Interviewer: A lone tryptophan lies in a largely helical site on our target, the CdiI immunity protein domain-containing protein from Bacillus wiedmannii.

The target sequence is: MDKIPPILLTNIDTLDAVFQFLAGTFHQDTFYEDALKELLEETHKEYLQDAIVFLSEFLKNDYSSEEKREYIRYSADGIYFEGLEITPLEWLENIVEILKQTVRVY

The starting nanobody is: QVQLVESGGGLVQPGGSLRLSCVASGFKYSAIIMNWFRQAPGKEREFVAGVITIIDRTYYADSVKGRFTVSRDDAKNTVYLQMNSLKPEDTGVYYCKRLSLGPPGNLWGQGTQVTVSS

Backbone model:
């Protein structure tokens, strides 16, 4: 409980999906561009469509921006957001837009 | 600062060809996606064609498949739209849109007019 915001207690399926997606895709041993390339090359359209849904649901929920940023940072712990000059929340919004455009090609 | 500038539009007769350019300048972060959209008068902006740059995959709206081709010159930070067999329904303002992970996450160009008329 110490580092997980309360959002986990009310939307467990969505939070678990967000964590599994981010931790599985953006782990510590990979640059974010390489991780994204691998995701887009190797992932079925249905998985990307599902990710768009649960990431968008997470982004739209009623938790504060600070709570969302903390959860993203926790889940995508291989990403150095300070080096990107972008907040975790803005970064995830950009990911979702990229996924949306990508599914058009399937 | 950051800019996307489209060029190459003009007036052309049906069956003719045009090549549009979209030049990106001032960006700190690489593009992940470069898309072309168009907007006819009184209509919403619609997707035309694009490229997912990091996997080098092009894609097209059904209405332009076989007639339009997207290409790139990364050394010039430029994306092209080659438009062949142009039809009156291709008339509109053509915009490029750039998506990246780093800021700015997305940006539109100012547009270039394409008019296909007898």
């Amino acid at each position: 409980m110490d580092k997980i915001p309360p959002i986990l207690l009310t939307n467990i399926d969505t939070l678990d999906a967000v964590f599994q997606f981010l931790a599985g895709t953006f782990h510590q041993d990979t640059f974010y561009e390489d991780a994204l390339k691998e995701l887009l090359e190797e992932t079925h359209k249905e998985y990307l469509q599902d990710a768009i849904v649960f990431l968008s649901e997470f982004l739209k929920n009623d938790y504060s921006s600070e709570e969302k940023r903390e959860y993203i940072r926790y889940s995508a712990d291989g990403i150095y957001f300070e080096g990107l000059e972008i907040t975790p929340l803005e970064w995830l919004e950009n990911i979702v837009e990229i996924l949306k455009q990508t599914v058009r090609v399937y | 600062q950051v800019q996307l500038v489209e060029s190459g539009g003009g007036l052309v007769q049906p069956g003719g060809s045009l090549r549009l350019s979209c030049v990106a300048s001032g960006f700190k972060y690489s593009a992940i996606i470069m898309n072309w959209f168009r907007q006819a008068p009184g209509k919403e902006r619609e997707f035309v064609a694009g490229v997912i740059t990091i996997i080098d995959r092009t894609y097209y709206a059904d209405s332009v498949k076989g007639r339009f081709t997207v290409s790139r010159d990364d050394a010039k930070n430029t994306v092209y739209l080659q438009m062949n067999s142009l039809k009156p329904e291709d008339t509109g303002v053509y915009y490029c849109k750039r998506l990246s992970l780093g800021p700015p996450g997305n940006l539109w160009g100012q547009g270039t007019q394409v008019t296909v008329s007898s």

How do they meet?

Designer: Every structure and binding outcome here is a computational prediction, with no assay behind it. Numbering is sequential along each chain, not an antibody scheme.

In the nanobody's CDR1, Lys28 forms a salt bridge with target Glu85, and Tyr29 hydrogen-bonds to the backbone of target Leu84. In CDR2, Ile54 and Ile55 rest on the target helix around Leu40. In CDR3, Lys97 pairs with target Glu97, while Leu101 nestles among the target's Tyr32, Leu36, Asn94, Ile95 and Ile98. Each trial mutates the best nanobody so far, called the parent.

Interviewer: What happens with Y59W, L101T and G105S?

Designer: The calculation disfavors them. Trp59 keeps the contact with target Val105, and Ser105 adds hydrogen bonds to target Glu90 and Asn94. But the smaller, polar Thr101 gives up leucine's packing, which probably outweighs those bonds.

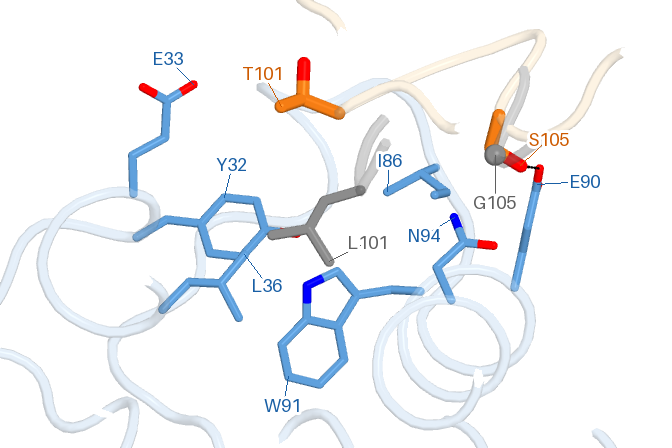
L101T and G105S near target Tyr32, Glu90 and Asn94, with old side chains gray, new ones orange and target residues blue. Throughout, dashed lines are the polar contacts of just the one model drawn; the description keeps to bonds found in a majority of the models.

Interviewer: And I32F, I54L and Y59N?

Designer: That is a poorer predicted binder. Phe32 loses isoleucine's hold on target Leu36 and Ile98, Leu54 lets go of target Leu40, and Asn59 trades target Val105 for a hydrogen bond to the Gln101 backbone. The nanobody shifts, perhaps to accommodate the new shapes, and CDR1 loses target Leu84 and Glu85.

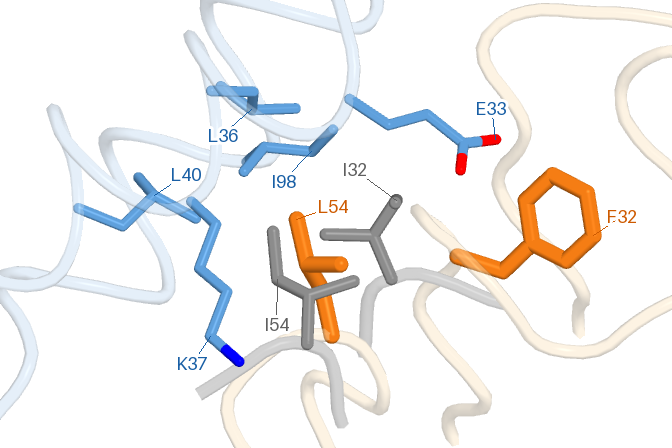
I54L and I32F beside target Leu36, Leu40 and Ile98.

Interviewer: What about Y29H, L99I and P103G?

Designer: By the model, this design is far more likely to bind, and it becomes the parent. His29 preserves tyrosine's contacts with target Leu84. Ile99 stays on target Glu97 while exchanging Gln101 for Asn94. Gly103 replaces proline's packing on target Glu85 and Ile86 with a backbone-to-backbone hydrogen bond to Leu84, and the binder's Ser100 backbone takes over from Leu101 in bonding target Asn94. Glycine's flexibility may let CDR3 settle, though no mutation is tested alone.

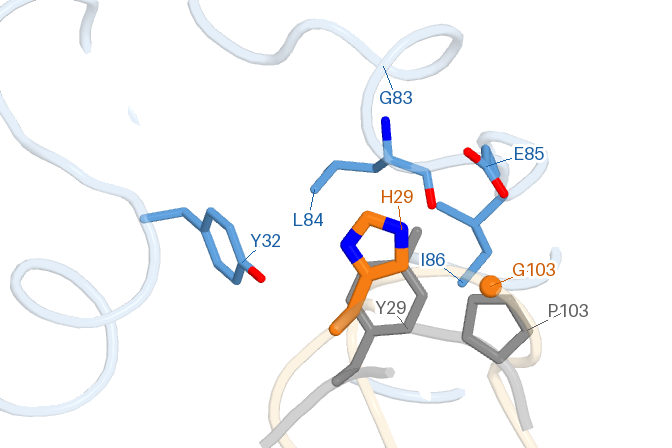
Y29H and P103G beside target Leu84, Glu85 and Ile86.

Interviewer: How do I99D and N106I fare?

Designer: They are computed to be strongly unfavorable. Asp99 puts a negative charge beside target Glu97, where isoleucine packs in the parent, so repulsion is a likely cause. Ile106 also cannot make asparagine's side-chain hydrogen bond to target Asn94.

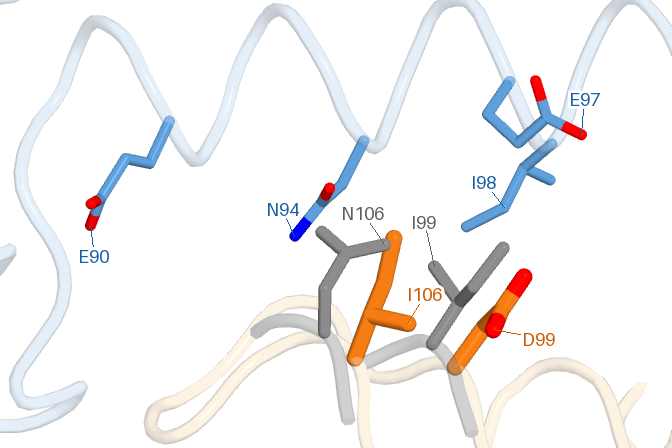
I99D and N106I near target Asn94 and Glu97.

Interviewer: What comes of I54P, L101S and P104G?

Designer: A much poorer predicted binder. The parent's Leu101 reaches the target's tryptophan, Trp91, along with Tyr32, Asn94, Ile95 and Ile98; Ser101 offers only a backbone hydrogen bond to Tyr32. Pro54 leaves target Leu36 and just brushes Lys37, while binder position 104 has little contact to lose. Lost hydrophobic packing seems the main cost.

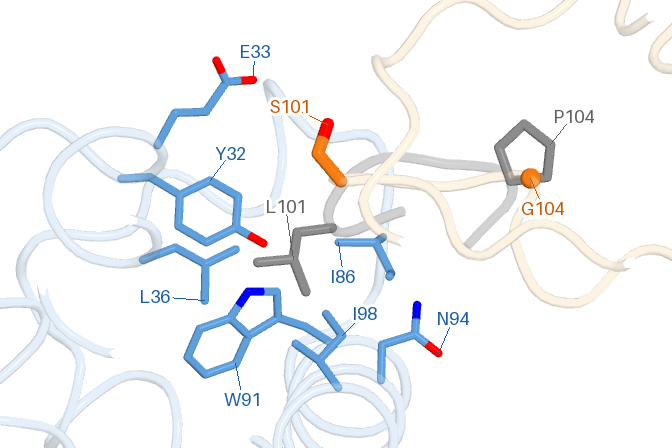
L101S and P104G with target Tyr32, Trp91 and Ile98.

Interviewer: And H29F, I33M and G105S?

Designer: Predicted binding is about level, so the parent stays. Phe29 still lies against target Leu84, but its ring cannot donate histidine's hydrogen bond. Met33 extends its contacts to target Glu97, and Ser105 adds a side-chain bond to target Asn94. Gains and losses may cancel.

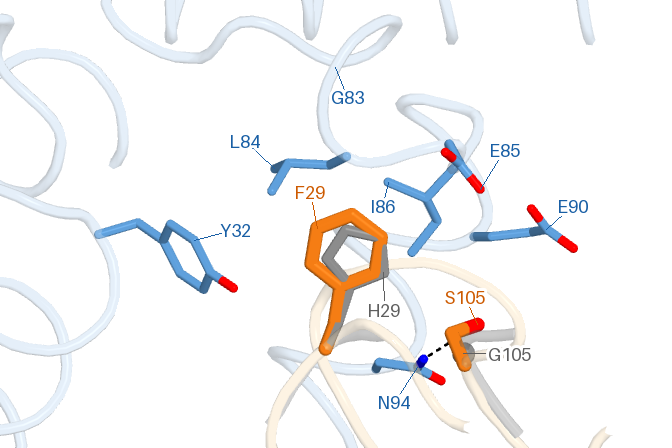
H29F and G105S near target Leu84, Ile86 and Asn94.

Interviewer: What do I55K and Y59F do?

Designer: They make binding less likely, by the model. Lys55 touches target Leu40 and bonds to its backbone, but drops isoleucine's contacts with Lys37 and Glu41. Phe59, lacking the hydroxyl, keeps target Gln101 and Thr102 but loses Tyr106. Thinner CDR2 packing may be responsible.

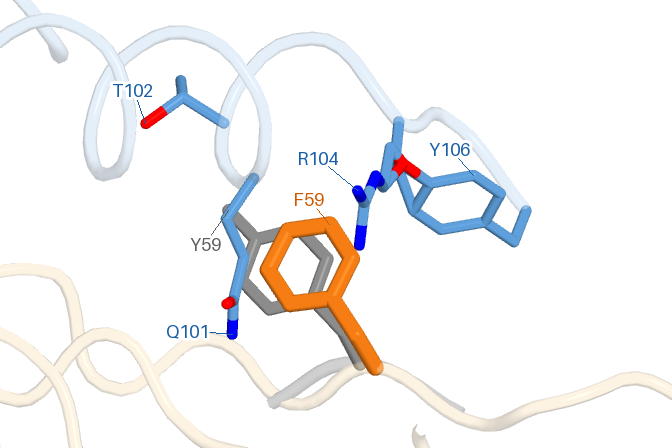
Y59F beside target Gln101, Thr102 and Tyr106.

Interviewer: How about R57I and N106Q?

Designer: The calculation favors this pair, and both carry forward into a new parent. Where arginine only grazes target Thr102, Ile57 lies against target Val105 and Tyr106, suitable partners for a nonpolar side chain. Gln106, a carbon longer than asparagine, keeps the hydrogen bond to target Asn94 and also reaches Glu97. The binder's Ile54 gains target Leu40 and a backbone bond to Lys37. Either mutation could account for the improvement.

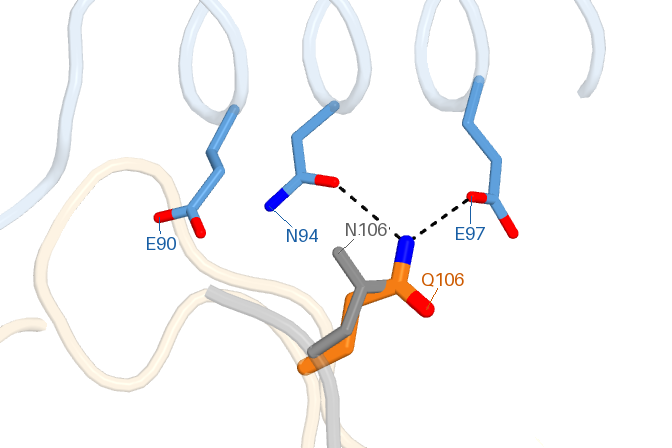
N106Q near target Glu90, Asn94 and Glu97.

Interviewer: What follows from I52V, I55M and L101I?

Designer: The design is far less likely to bind, by the model. Ile101 touches target Tyr32 and Glu33 but misses Trp91, Asn94, Ile95 and Ile98, suggesting that branching closer to the backbone fits poorly. The shorter Val52 loses target Gln101 and Thr102, while Met55 keeps isoleucine's partners.

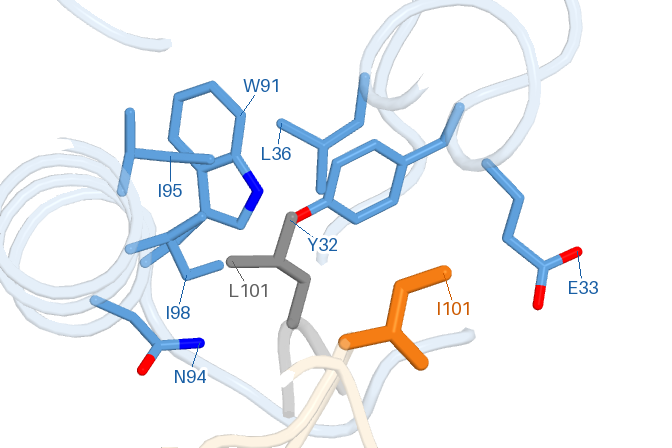
L101I with target Tyr32, Glu33 and Trp91.

Interviewer: And the trial with I54H, I99F and G105I?

Designer: It is heavily disfavored by the calculation. His54 retains target Lys37 but loses Leu36 and Leu40, plausibly because a polar ring suits leucines poorly. Phe99 moves from target Asn94 toward Ile98 and Gln101. Ile105 adds packing but forfeits glycine's backbone bond to target Asn94.

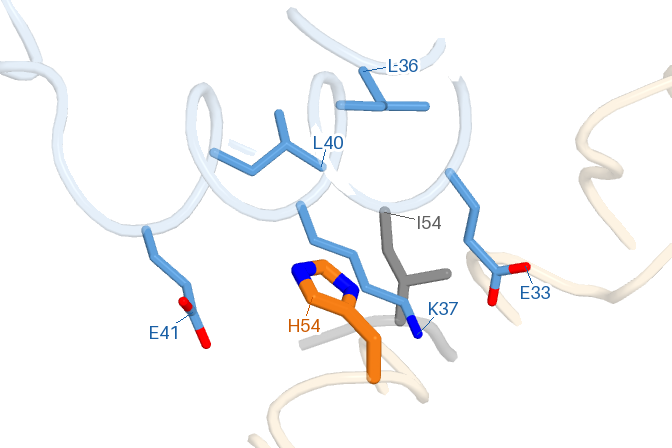
I54H beside target Leu36, Lys37 and Leu40.

Interviewer: What about K28H, I52L and G102D?

Designer: The calculation finds little difference, and the parent is retained. His28 loses the salt bridge to target Glu85, which suggests that bridge is dispensable here. Leu52 covers target Gln101 and Thr102 as isoleucine does, and Asp102 leans on target Leu84, which glycine hardly reaches.

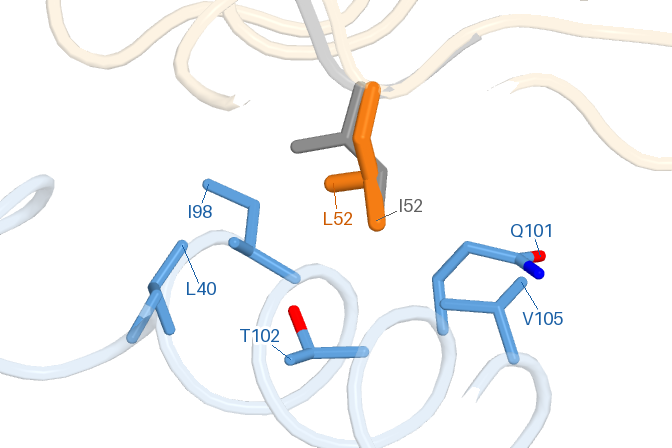
I52L near target Gln101 and Thr102.

Interviewer: How do I55P, I99M and G105S compare?

Designer: Together they are computed to be very unfavorable. Their own contacts don't explain it well: Pro55 keeps target Leu40 and Glu41, Met99 adds target Ile98, and Ser105 bonds to target Glu90 and Asn94. The cost may be indirect, since binder Ile54 loses target Leu40 and its bond to Lys37, and binder Lys97 loses its salt bridge.

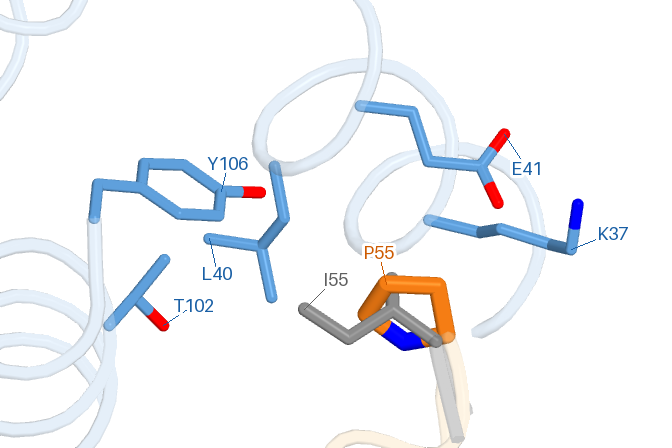
I55P beside target Lys37, Leu40 and Glu41.

Interviewer: What happens with I54F, I55V and L101I?

Designer: They give a far poorer predicted binder. Ile101 again sits by target Tyr32 and Glu33, without reaching Trp91. Both the bulkier Phe54 and the shorter Val55 lose target Leu40. All three remain hydrophobic, so shape appears to matter too.

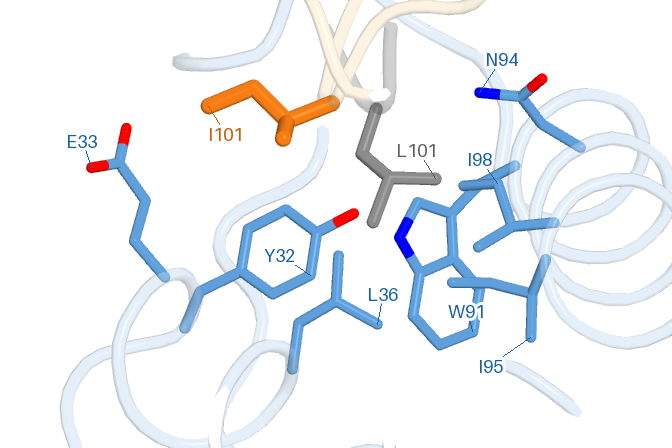
L101I with target Tyr32, Trp91 and Ile95.

Interviewer: And I55L, L101Y and G105S?

Designer: Binding becomes much less likely, by the model. Leu55 keeps the same partners, and Ser105 bonds to target Glu90 in place of Asn94. Tyr101 lies along target Tyr32, Glu33 and Leu36, abandoning Trp91, Ile95 and Ile98; its ring may be too large for leucine's place.

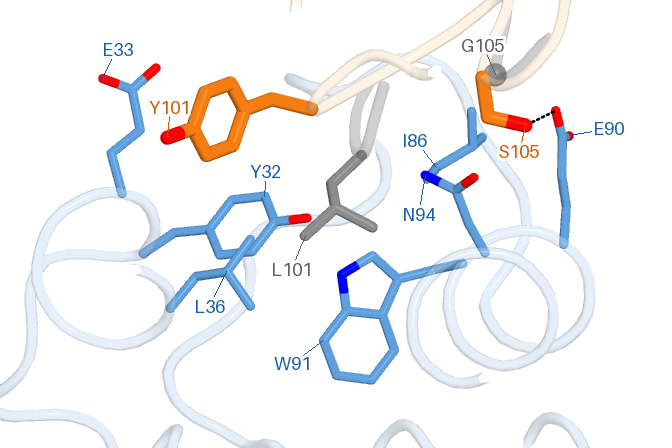
L101Y and G105S near target Tyr32, Glu90 and Trp91.

Interviewer: What do S30H, Y59L and G102L bring?

Designer: The calculation disfavors that combination. Leu59 adds target Arg104 to tyrosine's contacts, and Leu102 gains target Tyr32 and Leu84. However, His30 loses serine's hydrogen bond to target Glu33, and CDR1 releases target Leu84 and Glu85, possibly displaced by the added leucine at 102.

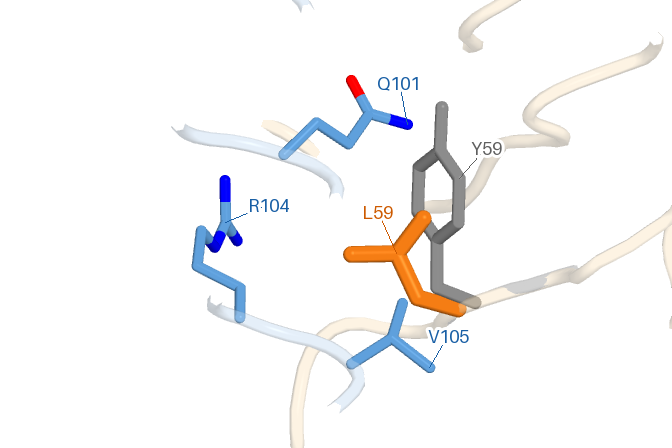
Y59L beside target Gln101, Arg104 and Val105.

Interviewer: How about S30E and I52V?

Designer: They are computed to be unfavorable. Glu30 still touches target Glu33, but replaces a hydrogen-bond donor with a like charge. Val52 only skims target Gln101 and Thr102, and the binder's Lys97 and Gln106 lose their links to target Glu97. Any of these could contribute.

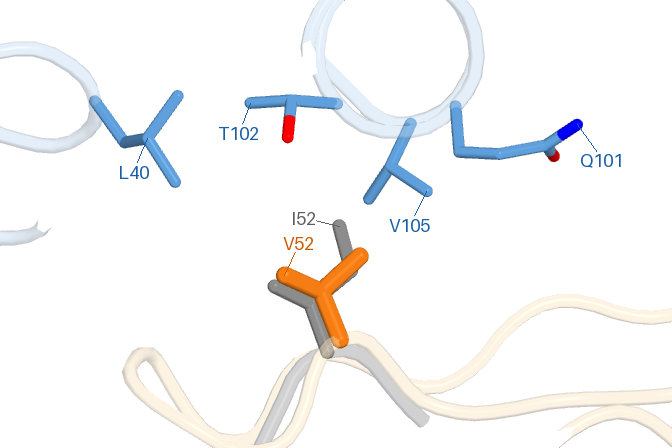
I52V near target Leu40, Gln101 and Thr102.

Interviewer: Which design is best overall?

Designer: The one carrying Y29H, R57I, L99I, P103G and N106Q. It is a far better predicted binder than the start, with a confidently modelled interface.

Its sequence is: QVQLVESGGGLVQPGGSLRLSCVASGFKHSAIIMNWFRQAPGKEREFVAGVITIIDITYYADSVKGRFTVSRDDAKNTVYLQMNSLKPEDTGVYYCKRISLGGPGQLWGQGTQVTVSS

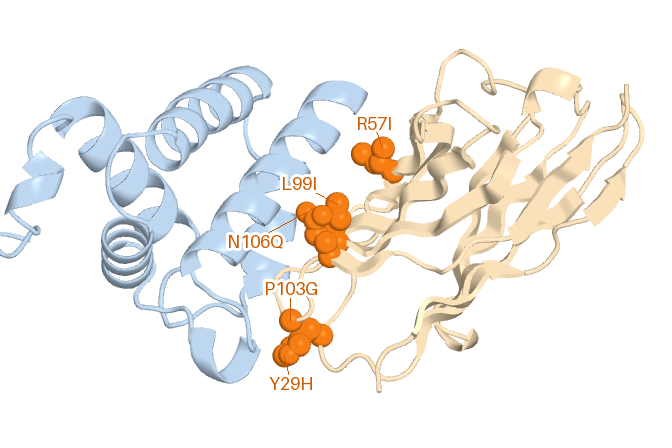
The final complex, with the target pale blue, the binder pale orange and side chains that differ from the start as orange spheres.

Interviewer: What does this target want from a binder?

Designer: Mutations come in groups here, so each positional preference is an inference. The predictions most consistently favor leucine at binder position 101, against target Tyr32, Trp91, Ile95 and Ile98. Every design with threonine, serine, isoleucine or tyrosine there is disfavored. Nearby in CDR3, they favor Ile99 for packing, Gly103 for backbone bonding to target Leu84, and Lys97 and Gln106 as charged and polar partners for the target's Glu97 and Asn94 patch.

In CDR2, they favor isoleucines at 54 and 55 around target Leu40, isoleucine or leucine at 52 against target Gln101 and Thr102, and Ile57 and Tyr59 by target Val105. In CDR1, they favor keeping Ile32 and Ile33 on target Ile98 and Ser30 bonded to target Glu33, while positions 28 and 29 seem more tolerant.

They argue against acidic residues at binder positions 30 and 99, which face target glutamates, against proline at 54 or 55, and against shortening 52 to valine.